Mutating a minibinder against the toxin RelE

The target is the addiction module toxin RelE: MRKIVIVDKRAQKELSRFPRPIQLKFRSLFEILEIDGILKKPFAKKLTNQGQLFEIRVKYQGEWRAIYAYWKHYHILILSAFAKKAQKTPEKELTKAKQRLSNYQGIL

The starting binder is: SAELRARLRSSQEMVGIVFALKQDMADQRAANIGKLLKKIEDDDGPSGGATIEEIFRDFVGSLERLLPRLEARIARLKAAIAAQ

Here is the predicted structure of the unmutated complex.
């Protein structure tokens, strides 16, 4: 099912600091999300106990992540992006994504 | 305009990324054929999840759907730049 991907301006800024090949890989995955409406494991996964948050994964000279959520009926919000250095998503990045999501939902 | 040319360059770079990802998936599929079969054999529940083979095939299909979208965008951007 086709969706519309919206990249939060702050997430776009975070993505822009990644190496160019990684930025292009994320853009390709965002367009696949628009075309298919979903990314399956291992390219994305739902973040356990984090509400409606999902994580896109890019492996290319390191590990890179983008956090996204479905919003309204036809939208996908890209909320944050970061380099992953440990096995666990940093709490700071989860908090950031949740705060940005609440702004779209009108809860702050 | 500088914005149209930047968008054209990015779209052209994305085509290269699509071909690289397709090649990576083909290589991983070929290298992991035994693991793909083992995954199916290890799934002994009443219904299994997607096999590794299905996952790779689905992602390559997604890339194949993306490629014509990028090529159409490149053609439109070239036409828009030429009309400037």
């Amino acid at each position: 099912m086709r969706k519309i991907v919206i990249v939060d301006k702050r997430a776009q800024k975070e993505l822009s600091r990644f190496p160019r090949p990684i930025q292009l890989k994320f853009r390709s995955l965002f367009e696949i999300l628009e075309i298919d409406g979903i990314l399956k494991k291992p390219f994305a996964k739902k973040l356990t106990n984090q509400g409606q948050l999902f994580e896109i994964r890019v492996k290319y000279q390191g590990e890179w992540r983008a956090i996204y959520a479905y919003w309204k009926h036809y939208h996908i919000l890209i909320l944050s992006a970061f380099a992953k250095k440990a096995q666990k998503t940093p709490e700071k990045e989860l908090t950031k994504a949740k705060q940005r999501l609440s702004n779209y939902q009108g809860i702050l | 305009s500088a914005e149209l040319r930047a968008r054209l360059r990015s779209s052209q770079e994305m085509v290269g990324i699509v071909f690289a990802l397709k090649q990576d998936m083909a290589d991983q599929r070929a290298a992991n054929i035994g693991k793909l079969l083992k995954k199916i054999e290890d799934d002994d529940g009443p219904s299994g999840g997607a096999t590794i083979e299905e996952i790779f095939r689905d992602f390559v299909g997604s890339l194949e759907r993306l490629l014509p979208r990028l090529e159409a965008r490149i053609a439109r951007l070239k036409a828009a730049i030429a009309a400037q």

All structures and outcomes here come from comparing computed models of the complex, and none is measured.

The first design puts L66F into the binder and, compared with the start, is predicted to reduce affinity sharply. On helix 2, Leu66 rests against the target's Ser28, Glu31, Ile32 and Ile35, and Phe66 touches the same residues. Nearby, though, the binder's Ser62 and Arg65 lose their packing against RelE's Ile32 and Ile35, and the binder's Arg69 loses its salt bridge to RelE's Glu31. The larger ring probably wedges the helices apart.

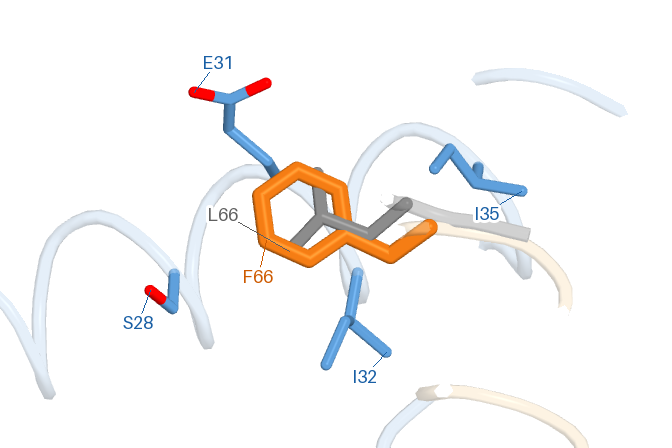
L66F, with the old side chain gray, the new one orange, and the target's Ser28, Glu31, Ile32 and Ile35 blue. Dashes in these pictures mark polar contacts in a single prediction; the text goes by what most predictions agree on, which may be fewer bonds.

For M14Y, the computed result is much weaker binding. Met14, on binder helix 1, lies across the target's Arg27, Ser28 and Glu31, and with tyrosine there the binder cannot be placed reliably. A flexible methionine may follow this surface in a way that a rigid ring cannot.

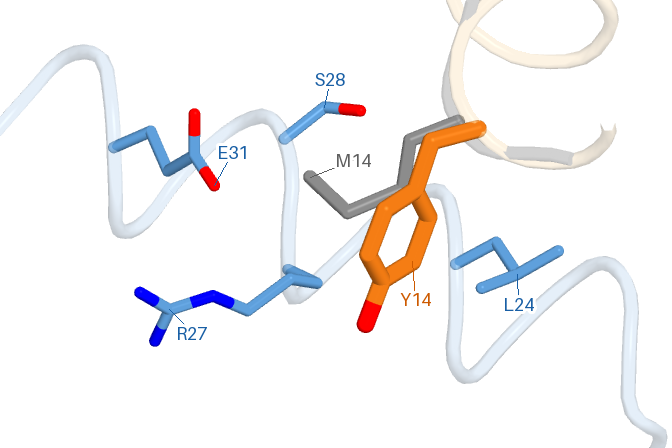
M14Y beside the target's Leu24, Arg27, Ser28 and Glu31.

Together, S10L and G16P push predicted binding upward. On helix 1, Leu10 trades serine's hydrogen bonds to the target's Arg20 and Arg27 for packing against that same Arg27. Binder position 16 has no stable contact either way, and the binder's Arg69 loses its salt bridges to RelE's Glu31 and Glu34. The contacts don't readily explain the gain, especially as proline usually disturbs a helix. Both mutations are carried forward.

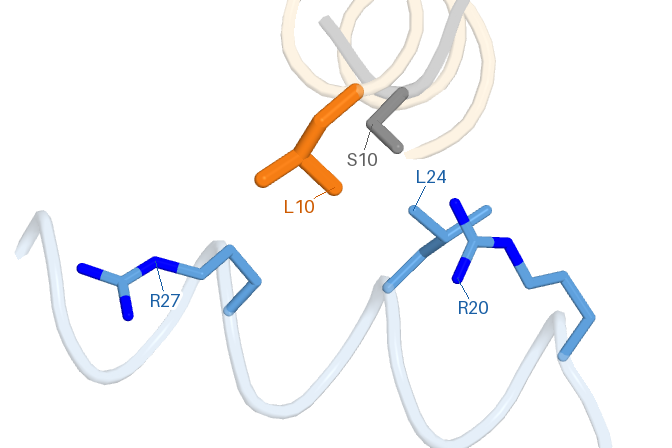
S10L with the target's Arg20, Leu24 and Arg27.

E13D with L21T, compared with the best design so far, is predicted to reduce affinity greatly. On helix 1, Glu13 forms a salt bridge with the target's Arg20 and leans on its Leu24, while the binder's Leu21 grazes RelE's Lys25 and Ser28. The variant has no dependable bound model. Aspartate keeps the charge but may lack the reach, and threonine offers less hydrophobic surface, so either could be responsible.

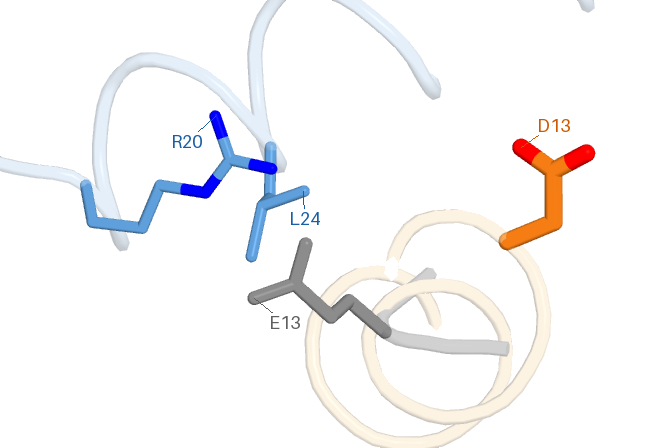
E13D, laid onto the earlier design's pose, near the target's Arg20 and Leu24.

The calculation for L66E plus L70D gives far weaker binding. On helix 2, Leu66 sits against the target's Ser28, Glu31 and Ile35, and the binder's Leu70 just reaches that glutamate. No trustworthy complex emerges after the swap. Both mutations put acids beside an acidic target residue, so repulsion and lost hydrophobic packing are plausible causes.

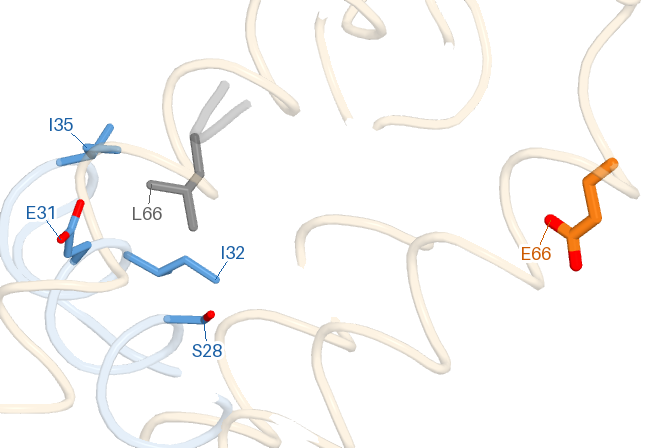
L66E, overlaid on the earlier pose, with the target's Ser28, Glu31, Ile32 and Ile35.

Basically, L10S with M14E pushes predicted binding steeply downward. The binder's Leu10 and Met14 both touch RelE's Arg27, with the methionine also covering RelE's Ser28 and Glu31, and the variant's placement is uncertain. Serine is what the starting binder has at position 10, so suspicion falls more on Glu14, which would bring a negative charge near the target's Glu31.

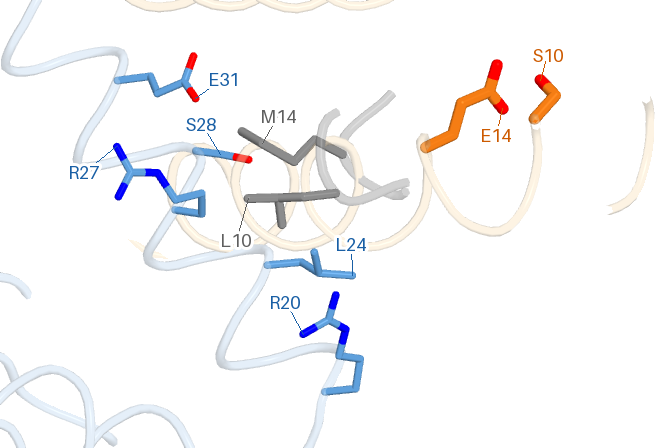
M14E and L10S, overlaid on the earlier pose, with the target's Arg20, Leu24, Arg27, Ser28 and Glu31.

I55L is predicted to enhance affinity over the best design so far. On helix 2, Ile55 touches the target's Phe43, whereas the leucine lies against its Lys40 and Lys41, whose long side chains offer hydrocarbon surface. Meanwhile the binder's Leu21 reaches RelE's Leu29, and the binder's Asp24 gains a salt bridge to RelE's Lys25 and packing against its Phe43. The binder's Leu63 lets go of RelE's Ile32. Moving the side chain's branch point seems to help helix 1 settle too, and I55L is kept.

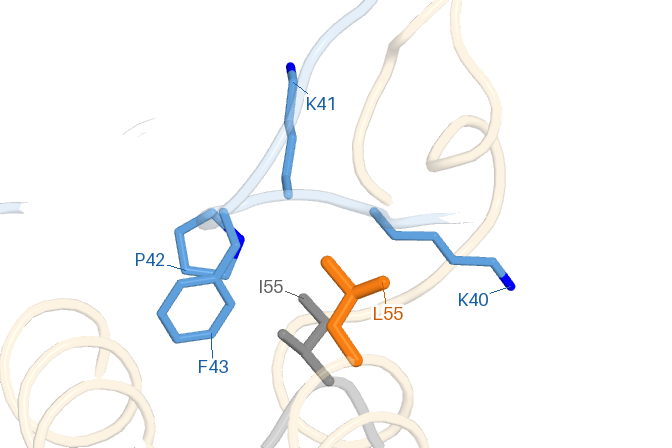
I55L among the target's Lys40, Lys41, Pro42 and Phe43.

For Q28Y with E54Q, the computed result is tighter binding. On helix 1, Tyr28 contacts the target's Pro42, as the glutamine does. Position 54 on binder helix 2 has no lasting contact in either form, and the binder's Asp58 loses its salt bridge to RelE's Lys40. Aromatic rings often sit well on proline, which may explain the gain, but neither mutation is tested alone. Both are carried forward.

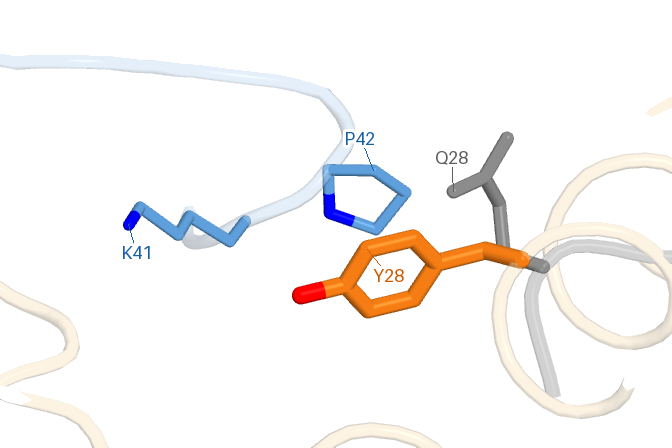
Q28Y next to the target's Lys41 and Pro42.

Combining E13V and L55I drives modelled binding far down. Val13 still touches the target's Leu24 but cannot form the salt bridge to its Arg20. The binder's Ile55 only brushes RelE's Lys41, giving up leucine's packing there and on RelE's Lys40, although the binder's Asp58 pairs with the latter again. Since this removes a charge pair and reverses an earlier gain, both mutations probably contribute.

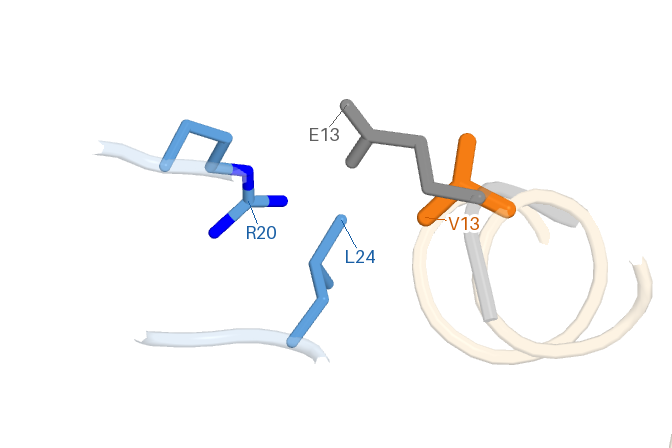
E13V facing the target's Arg20 and Leu24.

L21A, set against the best design so far, is expected to reduce affinity substantially. Leu21 now nestles against the target's Lys25 and Leu29, and alanine holds neither. The binder's Asp24 also loses RelE's Lys25 and Phe43, and the binder's Met25 comes off RelE's Pro42. Leucine's bulk appears both to fill space and to keep this stretch of helix 1 seated.

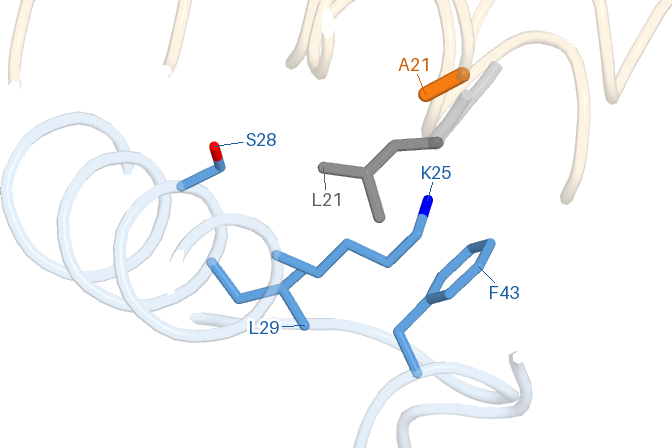
L21A with the target's Lys25, Ser28, Leu29 and Phe43.

The calculation for L10R plus P46N gives essentially unaltered binding. Arg10 gives up leucine's contact with the target's Arg27 and only skims its Arg20 and Leu24. In the binder's loop, Asn46 touches RelE's Ile38 just as the proline does. Both positions look tolerant, unless the effects cancel, and neither mutation is kept.

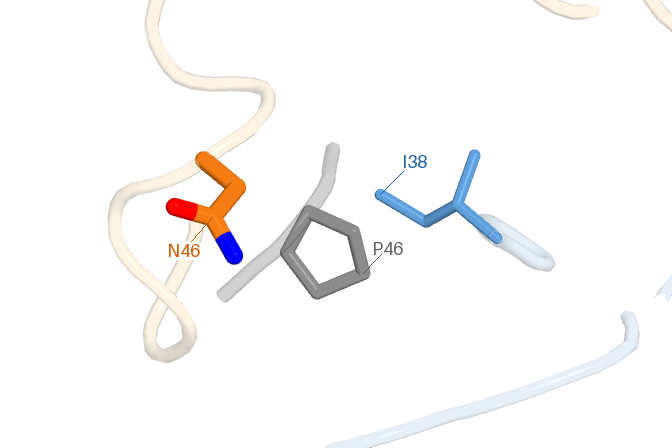
P46N by the target's Ile38, with the old binder laid onto the new pose.

Basically, I17L with L55D sends predicted binding sharply downward. On helix 1, Leu17 keeps isoleucine's contacts with the target's Leu24 and Lys25 and adds its Pro21. The binder's Asp55 forms a salt bridge with RelE's Lys40 but leaves its Lys41. The binder's loop also disengages: Asp44 and Pro46 come off RelE's Lys46 and Ile38, and the loop's Ser47 loses its hydrogen bond to the backbone of RelE's Lys41. The new charge pairing apparently cannot offset these losses, whichever mutation causes them.

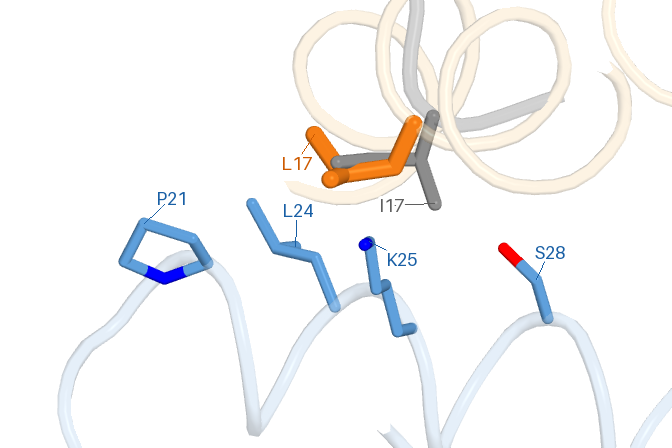
I17L beside the target's Pro21, Leu24, Lys25 and Ser28.

A20G with D58P is predicted to leave affinity far below that of the best design so far. Ala20 and Gly20 both make only glancing contact with the target's Lys25, while the binder's Pro58 loses aspartate's light touch on RelE's Lys40. The binder's Met25, Asp44 and Pro46 also lose packing, though its Leu63 regains RelE's Ile32. Glycine and proline both tend to destabilize helices, so the cost may lie in the binder's shape.

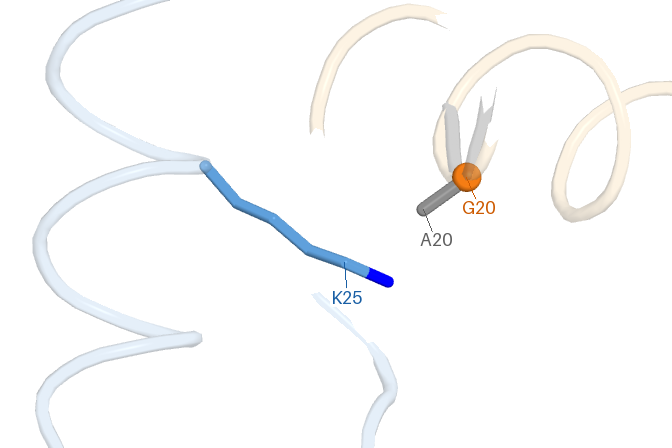
A20G near the target's Lys25.

For M14Q with L70V, computed binding is much weaker. Met14 spans the target's Arg27, Ser28 and Glu31, while the binder's Leu70 is at the very edge of the contact. The variant yields no convincing docked arrangement. Glutamine is about as long as methionine but polar, which suggests that hydrophobic character matters here, although valine could also weaken helix 2.

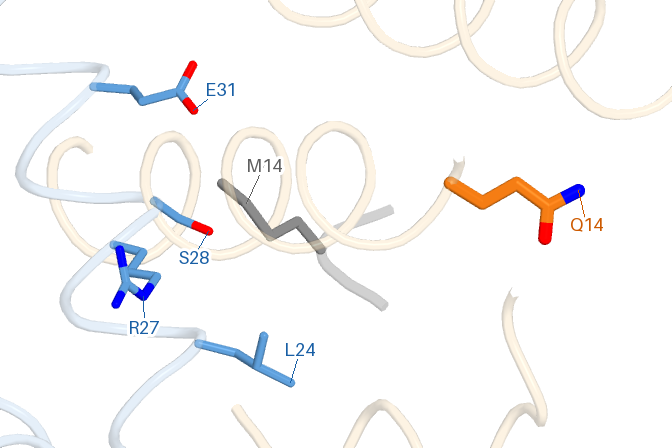
M14Q, overlaid on the earlier pose, with the target's Leu24, Arg27, Ser28 and Glu31.

On its own, E13F pushes predicted binding a long way down. Glu13 pairs with the target's Arg20 and rests on its Leu24, and with phenylalanine the binder's position becomes uncertain. A ring might suit the leucine, but it cannot supply the negative charge and may be too bulky.

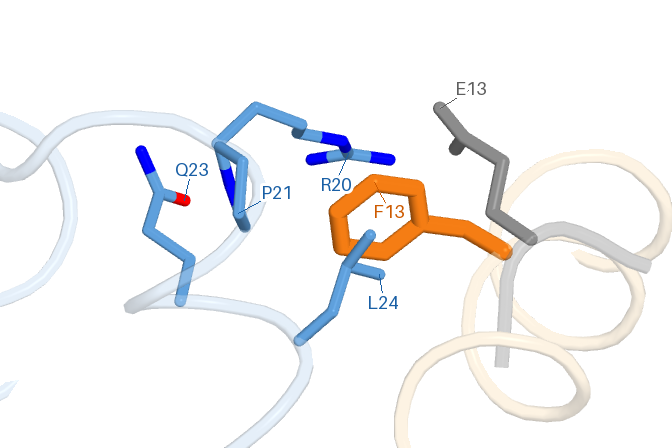
E13F, overlaid on the earlier pose, with the target's Arg20, Pro21, Gln23 and Leu24.

D24K with D58P, compared with the best design so far, is predicted to reduce affinity severely. Asp24 pairs with the target's Lys25 and touches its Phe43, while the binder's Asp58 hardly meets RelE's Lys40. No reliable complex is found for the variant. Lysine facing lysine should repel, but Pro58 also appears in an earlier large drop, so the charge reversal cannot take all the blame.

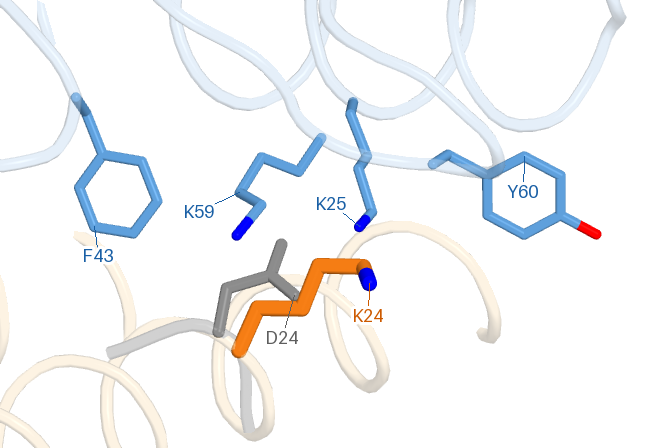
D24K, overlaid on the earlier pose, with the target's Lys25, Phe43, Lys59 and Tyr60.

The computed outcome for L37I plus E71Q is far weaker binding. Neither position 37 in the binder's loop nor position 71 on helix 2 holds a steady contact, before or after. Yet the binder's Asp44, Pro46 and Ser47 lose their hold on RelE's Lys46, Ile38 and Lys41. Direct contacts don't explain this, but a shift in the loop's shape might.

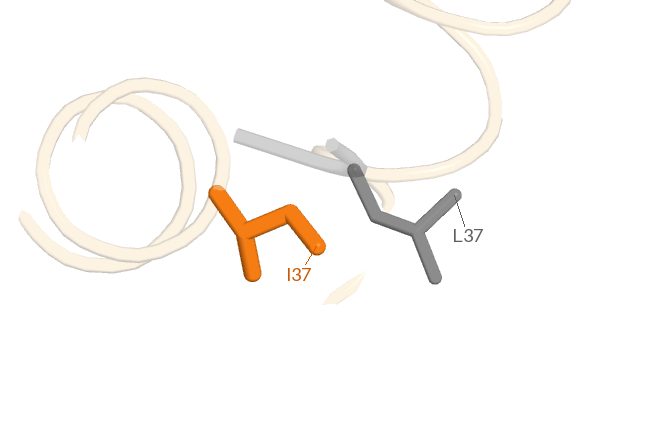
L37I, with the old binder laid onto the new pose and no target residue close enough to draw.

Basically, I17K drives expected binding steeply downward. Ile17 lies against the target's Leu24 and Lys25, and the lysine variant cannot be docked with confidence. The likely trouble is a positive charge replacing a hydrophobic contact right beside a target lysine.

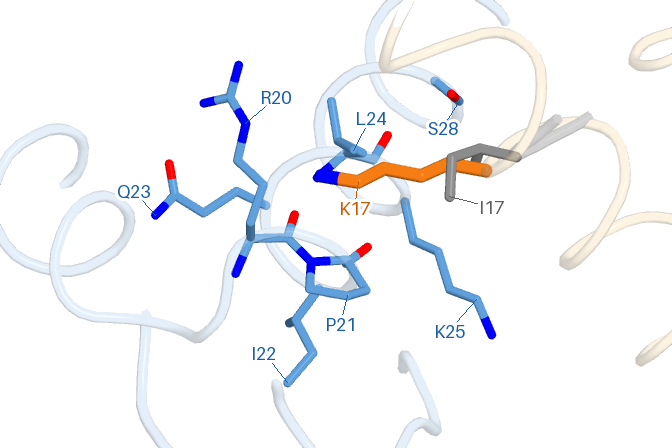
I17K, overlaid on the earlier pose, with target residues including Arg20, Pro21, Leu24 and Lys25.

L10S, compared with the best design so far, is predicted to roughly preserve affinity. Ser10 hydrogen bonds to the target's Arg20 in place of leucine's packing on its Arg27, and the binder's Met14 loses touch with RelE's Glu31. Leucine stays. This suggests that G16P mattered in the S10L/G16P gain and M14E in the L10S/M14E drop, although the surrounding sequence has since changed.

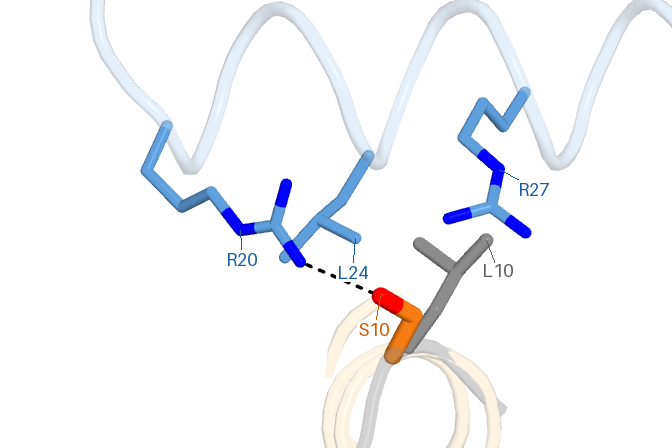
L10S with the target's Arg20, Leu24 and Arg27.

The best design overall carries S10L, G16P, Q28Y, E54Q and I55L, has a confidently modelled interface, and is predicted to bind far better than the start: SAELRARLRLSQEMVPIVFALKQDMADYRAANIGKLLKKIEDDDGPSGGATIEQLFRDFVGSLERLLPRLEARIARLKAAIAAQ

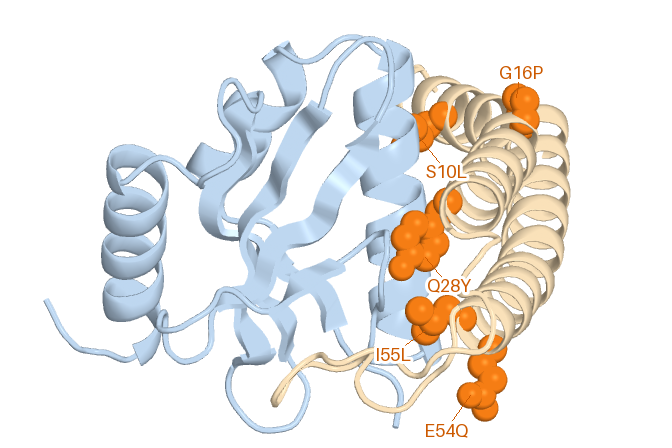
The whole final complex, with the target pale blue, the binder pale orange, and side chains that differ from the start as orange spheres.

The predictions favor a binder that covers RelE's helix from Leu24 to Ile35 with closely fitted hydrophobic side chains. On the binder, that means a flexible Met14 and aliphatic Ile17, Leu21 and Leu66. The binder's Phe59 also lies against RelE's Leu29, Ile32 and Phe43, though it is never varied. At the target's loop from Lys40 to Phe43, the models prefer leucine to isoleucine at binder position 55, and possibly an aromatic ring at 28.

Around that core, they favor binder acids facing target bases: Glu13 opposite RelE's Arg20 and, less certainly, the binder's Asp24 opposite RelE's Lys25. An extra salt bridge is not enough, since the one from the binder's Asp58 to RelE's Lys40 returns in several designs predicted to bind much worse. The binder's loop contacts through Asp44, Pro46 and Ser47 look worth preserving, while its position 10 is permissive.

The predictions argue against aromatic rings at binder positions 13, 14 and 66, lysine at 17 and alanine at 21. Polar replacements at 14, acids at 55, 66 and 70, and proline at 58 also fare badly, though each is seen only alongside another mutation.